# Tuning a minibinder against a DrrA-like domain protein

Target sequence: MLFLDEPTTGLDPRSRLGMWDVISELVAAGSTLLLTTQYLEEADHLASRIAVIDHGKVIALGTSDDLKNQVGGERLELTVSTPADIDSARSALSSLASGEISVDEPARRLTVPVTGGASALMESLRRLDAEAVKVLDVGLRRPSLDDVFLTLTGHAAEEEKAS

Starting binder sequence: QKVRFEQLGPGSSALDVDLDFPPEIIVIYQANPRPHPRRLRGMRDFIQFMLDIFEEQDNPDYAEIIERYRRALEVIDAQ

Backbone model:
Amino acid sequence: MLFLDEPTTGLDPRSRLGMWDVISELVAAGSTLLLTTQYLEEADHLASRIAVIDHGKVIALGTSDDLKNQVGGERLELTVSTPADIDSARSALSSLASGEISVDEPARRLTVPVTGGASALMESLRRLDAEAVKVLDVGLRRPSLDDVFLTLTGHAAEEEKAS
Amino acid sequence: QKVRFEQLGPGSSALDVDLDFPPEIIVIYQANPRPHPRRLRGMRDFIQFMLDIFEEQDNPDYAEIIERYRRALEVIDAQ
């Protein structure tokens, strides 16, 4: 059994991918690995099982797919053209959301948990157009591990904390 | 195997313990203020710290991970 503490810390993205191949080869050779990381993409790519630790507590345990399926649904991601439109966009989409809308204010990006796939996308664009909110980018995706983390903690995208 | 460990990134550490568990990758994602490693005296202390976190939760789903950590500490302490 191998214990690896942040094995890709300080590597550039290309070197990290190469290291992931090395780690995967160790498991293929019959090793069991216990690996720590601060990178959710690393956890998503490598893990058989993921334990999510937040403020000294385990808040989730399972496969990447298990965790994503427990959260369920889809994520509607959209970028508005101006920061001033964020509140209007959030309000217009609130009744479409199957859970809390998260906002990345520096990126002007809203992440809306939805069900109904393409119908939800089309309805969102119709509502934002009715409010004269210009959308620069829109897409549907499956839940990420970031979405799992935010759902389990009830927090939006991490903002600089005042406290 | 040794050569591959030398390819790990800066500040990374590894410990190999011979345990009879099925091969897999268990990833520990630490999201918010992580335990500061300066108070830990290497991998043994880190494993004990992680074990303490899992044991405080009293969740039956963690029983296998708790067993792995306990067994790892027993092997380390026997050396």
């Amino acid at each position: 059994m191998l214990f690896l503490d942040e094995p890709t810390t300080g590597l550039d993205p290309r070197s990290r991918l190469g290291m992931w191949d090395v780690i995967s080869e160790l498991v293929a050779a019959g090793s069991t690995l216990l690996l720590t990381t601060q990178y959710l993409e690393e956890a998503d790519h490598l893990a058989s099982r993921i334990a999510v630790i937040d403020h000294g507590k385990v808040i989730a345990l399972g496969t990447s797919d298990d965790l994503k399926n427990q959260v369920g649904g889809e994520r509607l991601e959209l970028t508005v053209s101006t920061p001033a439109d964020i509140d209007s966009a959030r309000s217009a989409l609130s009744s479409l959301a199957s859970g809390e809308i998260s906002v990345d204010e520096p990126a002007r990006r809203l992440t809306v948990p939805v069900t109904g796939g393409a119908s939800a996308l089309m309805e969102s664009l119709r509502r934002l157009d009715a409010e004269a909110v210009k959308v620069l980018d829109v897409g549907l995706r499956r839940p990420s591990l970031d979405d799992v983390f935010l759902t389990l903690t009830g927090h939006a995208a991490e903002e600089e904390k005042a406290s | 195997q040794k050569v591959r460990f030398e390819q790990l990134g800066p500040g990374s550490s590894a410990l190999d313990v011979d345990l009879d568990f099925p091969p897999e990758i268990i990833v520990i994602y630490q999201a918010n203020p992580r335990p500061h490693p300066r108070r830990l005296r290497g991998m043994r202390d880190f494993i004990q710290f992680m074990l303490d976190i899992f044991e405080e939760q009293d969740n039956p789903d963690y029983a296998e991970i708790i067993e792995r950590y306990r067994r790892a500490l027993e092997v380390i302490d026997a050396q």

The target came from an Actinomycetota protein annotated as daunorubicin resistance ATP-binding protein DrrA1-3-like C-terminal domain-containing protein. The site was built around beta strands. The 79-residue binder slotted its third strand between target segments Leu33–Thr37 and Ser48–Ile53, hydrogen bonding to both backbones, while its second strand paired with target Met1–Asp5. Its two helices covered a largely hydrophobic surface that included target Phe3, Leu34, Ile53, Val58 and Leu61.

All structures and effects on binding described here were computed predictions, not measurements. Each candidate was made from, and compared with, the best design so far, called the baseline.

## The third strand

Relative to the baseline, Ile26Val was predicted to bind about the same, and it was not kept. Valine retained the beta branching that suits a strand, but lost the packing on target Leu34 and the backbone hydrogen bond to Leu33. Some second-strand contacts also went. Binder Phe46 settled against target Phe3 and Leu34, which may have compensated.

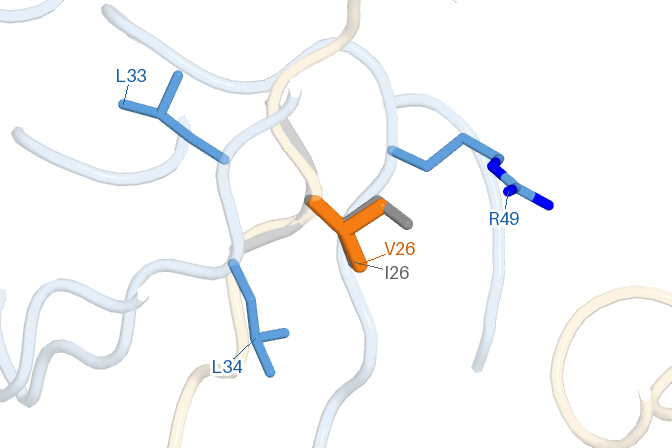
Ile26Val beside target Leu33, Leu34 and Arg49, with the old side chain gray, the new one orange and target residues blue. Here and below, any dashes link polar atoms that lie close in one sampled model; the discussion ignores those that don't recur across predictions.

Glu24Asn, at the start of that strand, was modelled as a worse binder. The glutamate had formed a salt bridge with target Arg49, which neutral asparagine cannot replace. That loss was a plausible cause, although the candidate could not be placed reliably on the target.

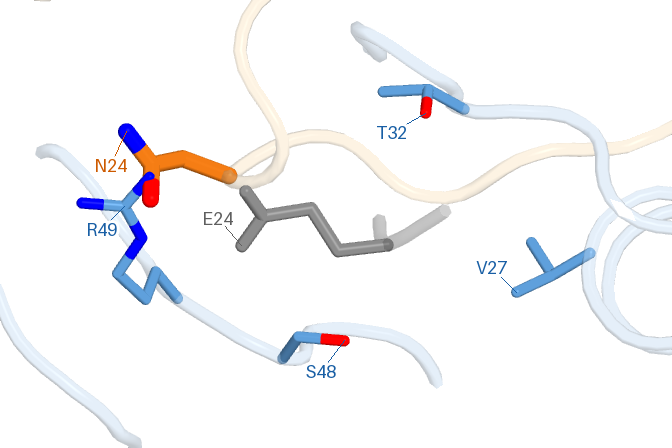
Glu24Asn overlaid on the baseline pose, near target Thr32, Ser48 and Arg49.

## The second strand and the helices

With Ser12Leu + Ala72Lys in the sequence, predicted affinity was lower. Binder Ser12, in the second strand, had rested against target Pro7, and Ala72, in the second helix, against target Phe3. No dependable complex emerged. Either larger side chain might have crowded its site, and lysine also brought charge toward an aromatic ring, but their effects could not be separated.

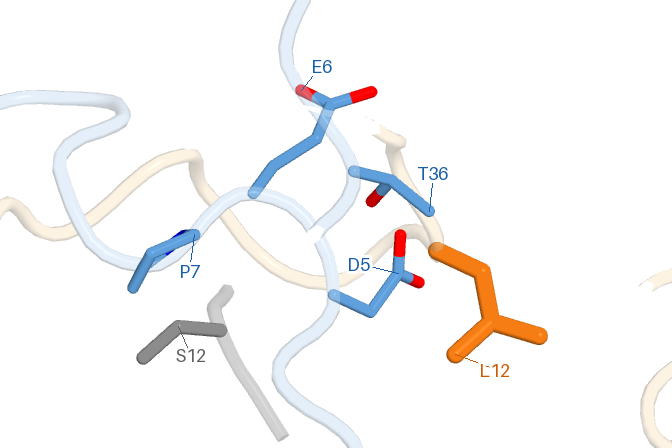
Ser12Leu overlaid on the baseline pose, near target Asp5, Glu6 and Pro7.

Compared with the baseline, Ile65Lys in the second helix was predicted to bind worse. The isoleucine had made a hydrophobic contact with target Leu61. The new binding geometry was uncertain, but a positive charge would presumably sit poorly beside that leucine and the nearby target Arg49.

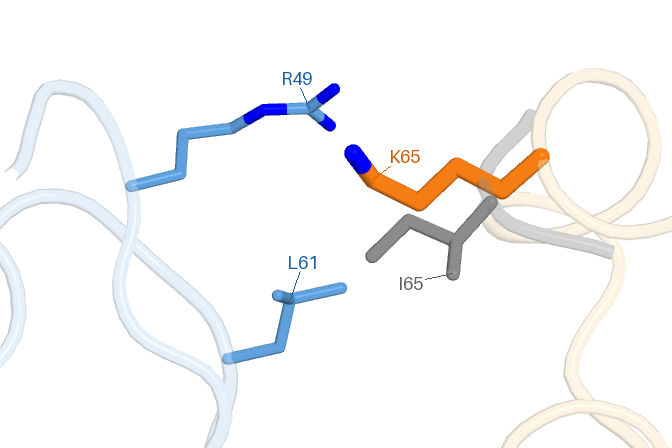
Ile65Lys overlaid on the baseline pose, with target Arg49 and Leu61.

Met50Gln, in the first helix, was predicted to be a far better binder and became the baseline. Methionine had packed against target Ile53, whereas glutamine only grazed it and Thr36. Elsewhere, new backbone hydrogen bonds joined binder Leu19 to target Met1 and binder Asn32 to target His55. A polar amide may have suited the neighbouring threonine, but the local contacts did not explain so large a gain.

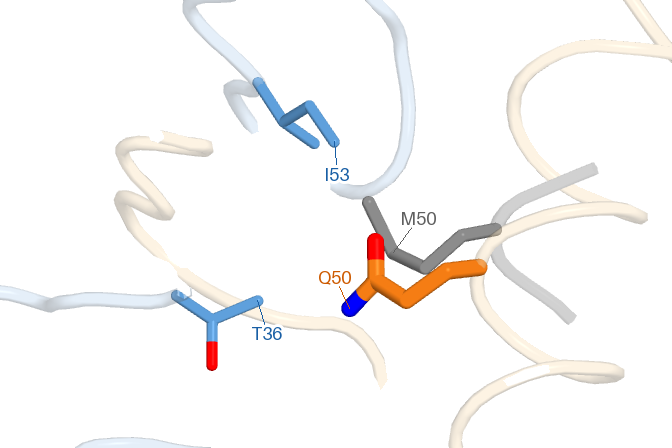
Met50Gln with target Thr36 and Ile53.

Once Arg68Met was added in the second helix, expected affinity rose, and this change was also carried forward. The arginine had leaned on target Met1 while holding its positive charge close to target Arg49. Methionine kept the Met1 contact and reached target Leu34. The likely benefit was relief of charge repulsion by a side chain still long enough to pack.

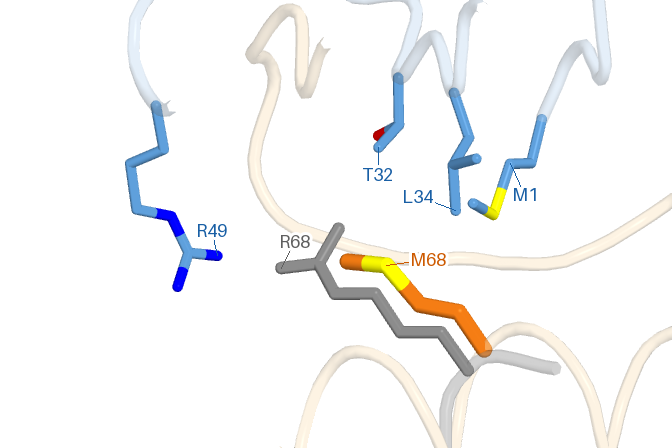
Arg68Met among target Met1, Thr32, Leu34 and Arg49.

## The third strand and its preceding loop

Against this baseline, Pro23Ala + Val27Ala was predicted to bind far worse. Binder Pro23, in the loop, had touched target Gly30, and binder Val27, in the strand, had nestled among target Leu35, Ala43 and Ala47. The candidate had no convincing bound arrangement. Alanine could have loosened the loop, underfilled the hydrophobic pocket, or both.

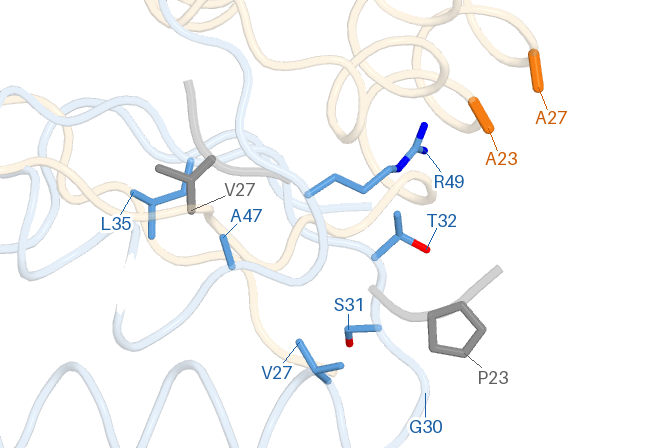
Pro23Ala + Val27Ala overlaid on the baseline pose, with target Gly30, Leu35 and Ala47.

Ile25Pro, within the strand, was expected to be a worse binder. Proline still touched target Val27 and now lay against Ala47 and Ser48, but it lost isoleucine's reach to target Leu33 and Leu46. Some backbone pairing survived, though a hydrogen bond to Ser48 disappeared. Proline's compact ring and missing amide hydrogen could account for these losses.

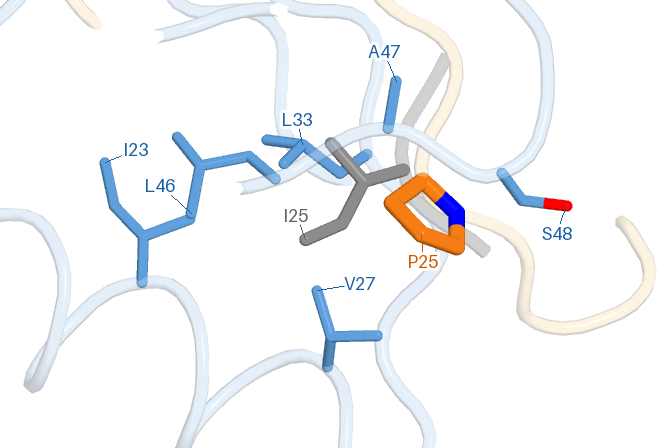
Ile25Pro with target Val27, Leu33, Leu46, Ala47 and Ser48.

## The first helix and the second strand

With Phe46Arg in the first helix, computed affinity fell. The phenyl ring had lain against target Asp5 and Thr36, and arginine exchanged that packing for a salt bridge to Asp5. Taking charged groups out of water is costly, so the new pair may not have repaid the loss of the ring.

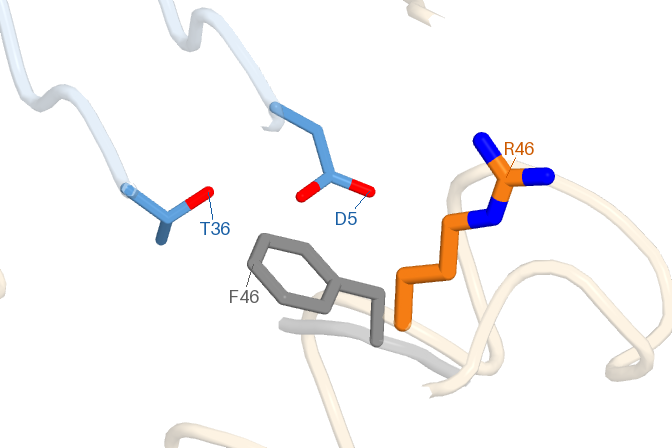
Phe46Arg beside target Asp5 and Thr36.

Relative to the baseline, Ala14Glu + Phe54Ile was predicted to bind far worse. Binder Ala14, in the second strand, had only brushed target Phe3 and Leu4, while Phe54, in the first helix, had covered target Ala51, Ile53 and Val58. Losing that broad aromatic surface was a tempting explanation, but without a trustworthy complex or separate changes, the added charge could not be excluded.

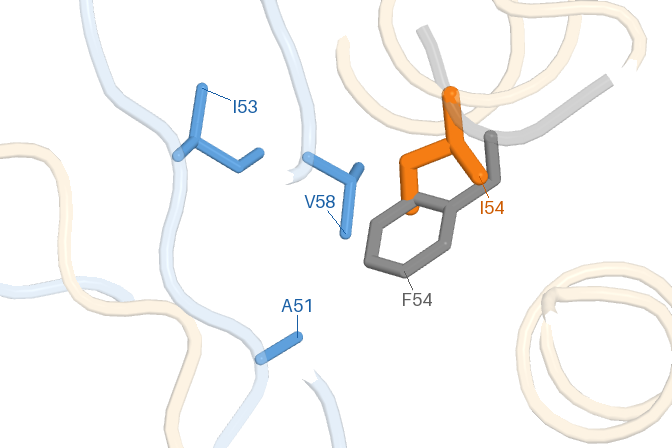
Phe54Ile with target Ala51, Ile53 and Val58.

Leu15Met + Asp16Tyr, both in the second strand, gave a better predicted binder and became the baseline. Binder position 15 kept its backbone hydrogen bond to target Phe3, and position 16 still packed against target Leu2. Tyrosine plausibly offered that leucine a more compatible surface than charged aspartate had. Contacts elsewhere were both gained and lost, and this candidate alone could not apportion the credit.

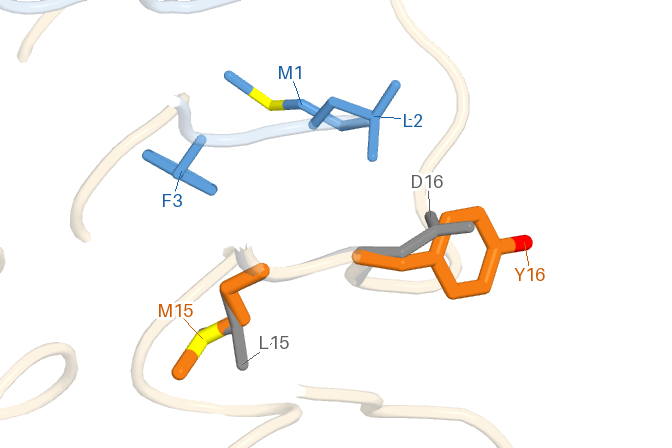
Leu15Met + Asp16Tyr alongside target Met1, Leu2 and Phe3.

Once Met15Leu restored the original residue, predicted affinity was essentially unchanged, so the baseline kept methionine. Leucine preserved the backbone bond to target Phe3 and added packing against it. Since Tyr16 did about as well with either neighbour, the preceding gain probably came mainly from Asp16Tyr.

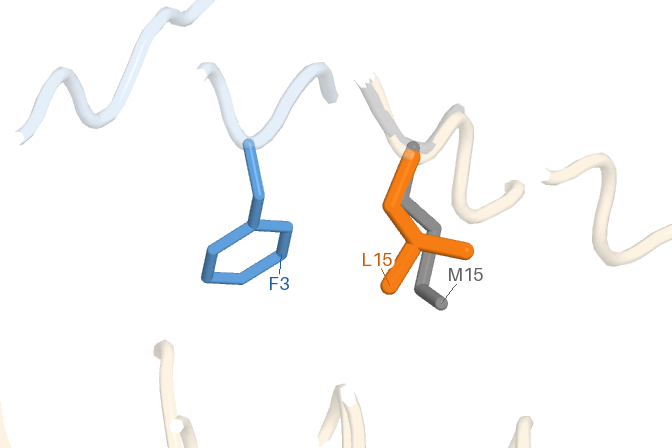
Met15Leu beside target Phe3.

## The end of the third strand and the following loop

Compared with the baseline, the loop change Asn32Glu was expected to bind about the same and was not adopted. Both residues hydrogen bonded to the backbone of target His55. Glutamate added packing on that histidine but brought negative charge near target Asp54, and the two effects may have cancelled.

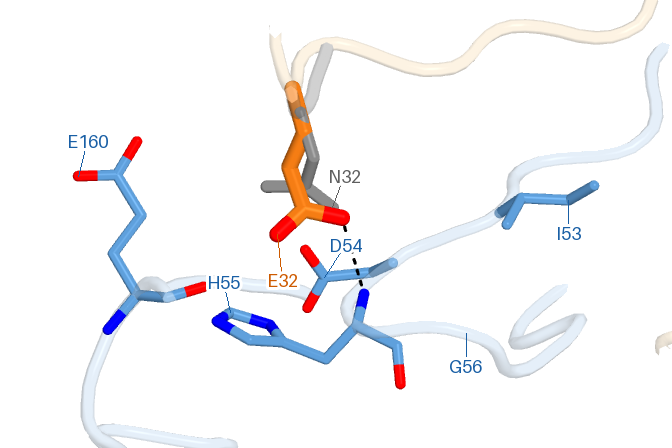
Asn32Glu near target Ile53, Asp54, His55 and Gly56.

Tyr29Leu + His36Gly was predicted to be neutral and was also set aside. At the strand's end, leucine preserved the backbone pairing and the contacts with target Gln38, Leu40 and Phe149, giving up Tyr39 while gaining Thr37, Ala43, Ile50 and Val52. In the loop, glycine lost the histidine's contact with target Glu6. Either both changes were tolerated or one offset the other.

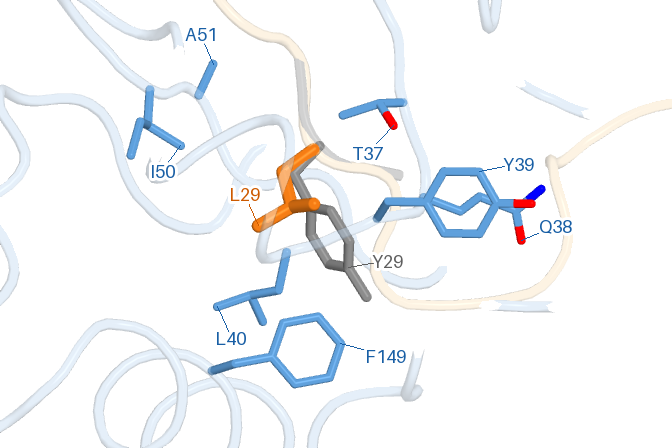
Tyr29Leu among target Thr37, Gln38, Tyr39, Leu40, Ile50 and Phe149.

## The second helix

With Tyr69His in place, expected affinity stayed about level, and the baseline stood. The smaller ring still met target Leu34 but no longer reached Phe3. Meanwhile binder Gln50 gained a hydrogen bond to target Thr36, and binder Met43 touched target Asp5, perhaps making up the difference.

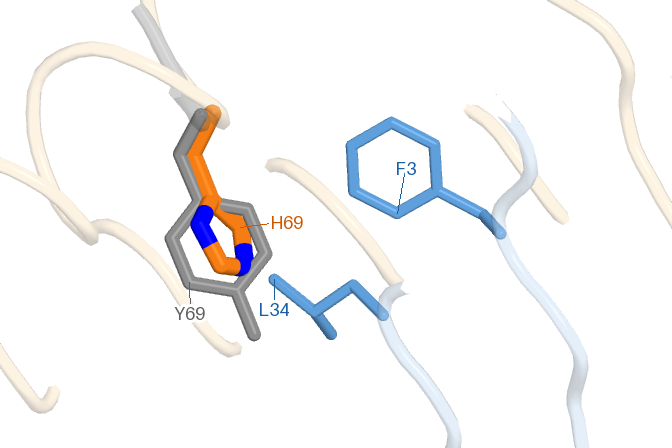
Tyr69His with target Phe3 and Leu34.

## The whole interface

The best design carried Leu15Met + Asp16Tyr + Met50Gln + Arg68Met. It was predicted to bind far better than the starting design, with a confidently modelled interface.

Final binder sequence: QKVRFEQLGPGSSAMYVDLDFPPEIIVIYQANPRPHPRRLRGMRDFIQFQLDIFEEQDNPDYAEIIEMYRRALEVIDAQ

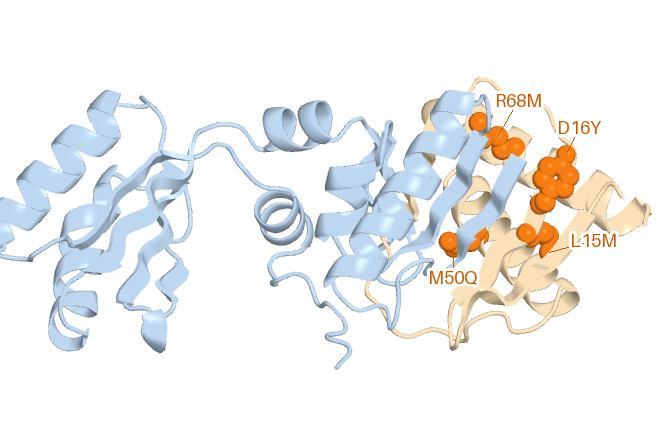
The final complex, with the target pale blue, the binder pale orange and side chains that differ from the start as orange spheres.

The predictions favored a binder that paired its strands with the target's and covered them with hydrophobic side chains. Binder positions 24–29 carried the central pairing, with an acidic residue at 24 facing target Arg49 and isoleucine preferred over proline at 25. In the binder's helices, the preferences were glutamine over methionine at 50, an aromatic ring at 46, and uncharged, hydrophobic residues at 65 and 68. Tyrosine at 16 appeared to suit target Leu2. Binder Pro23, Val27 and Phe54, and the small Ser12 and Ala72, looked worth preserving, although each was changed only as part of a pair. Positions 15, 26, 32 and 69 tolerated the alternatives tried, as did 29 and 36 together.

The predictions argued against positive charge near target Arg49, proline in the central strand, and giving up the ring at binder position 46 for a salt bridge.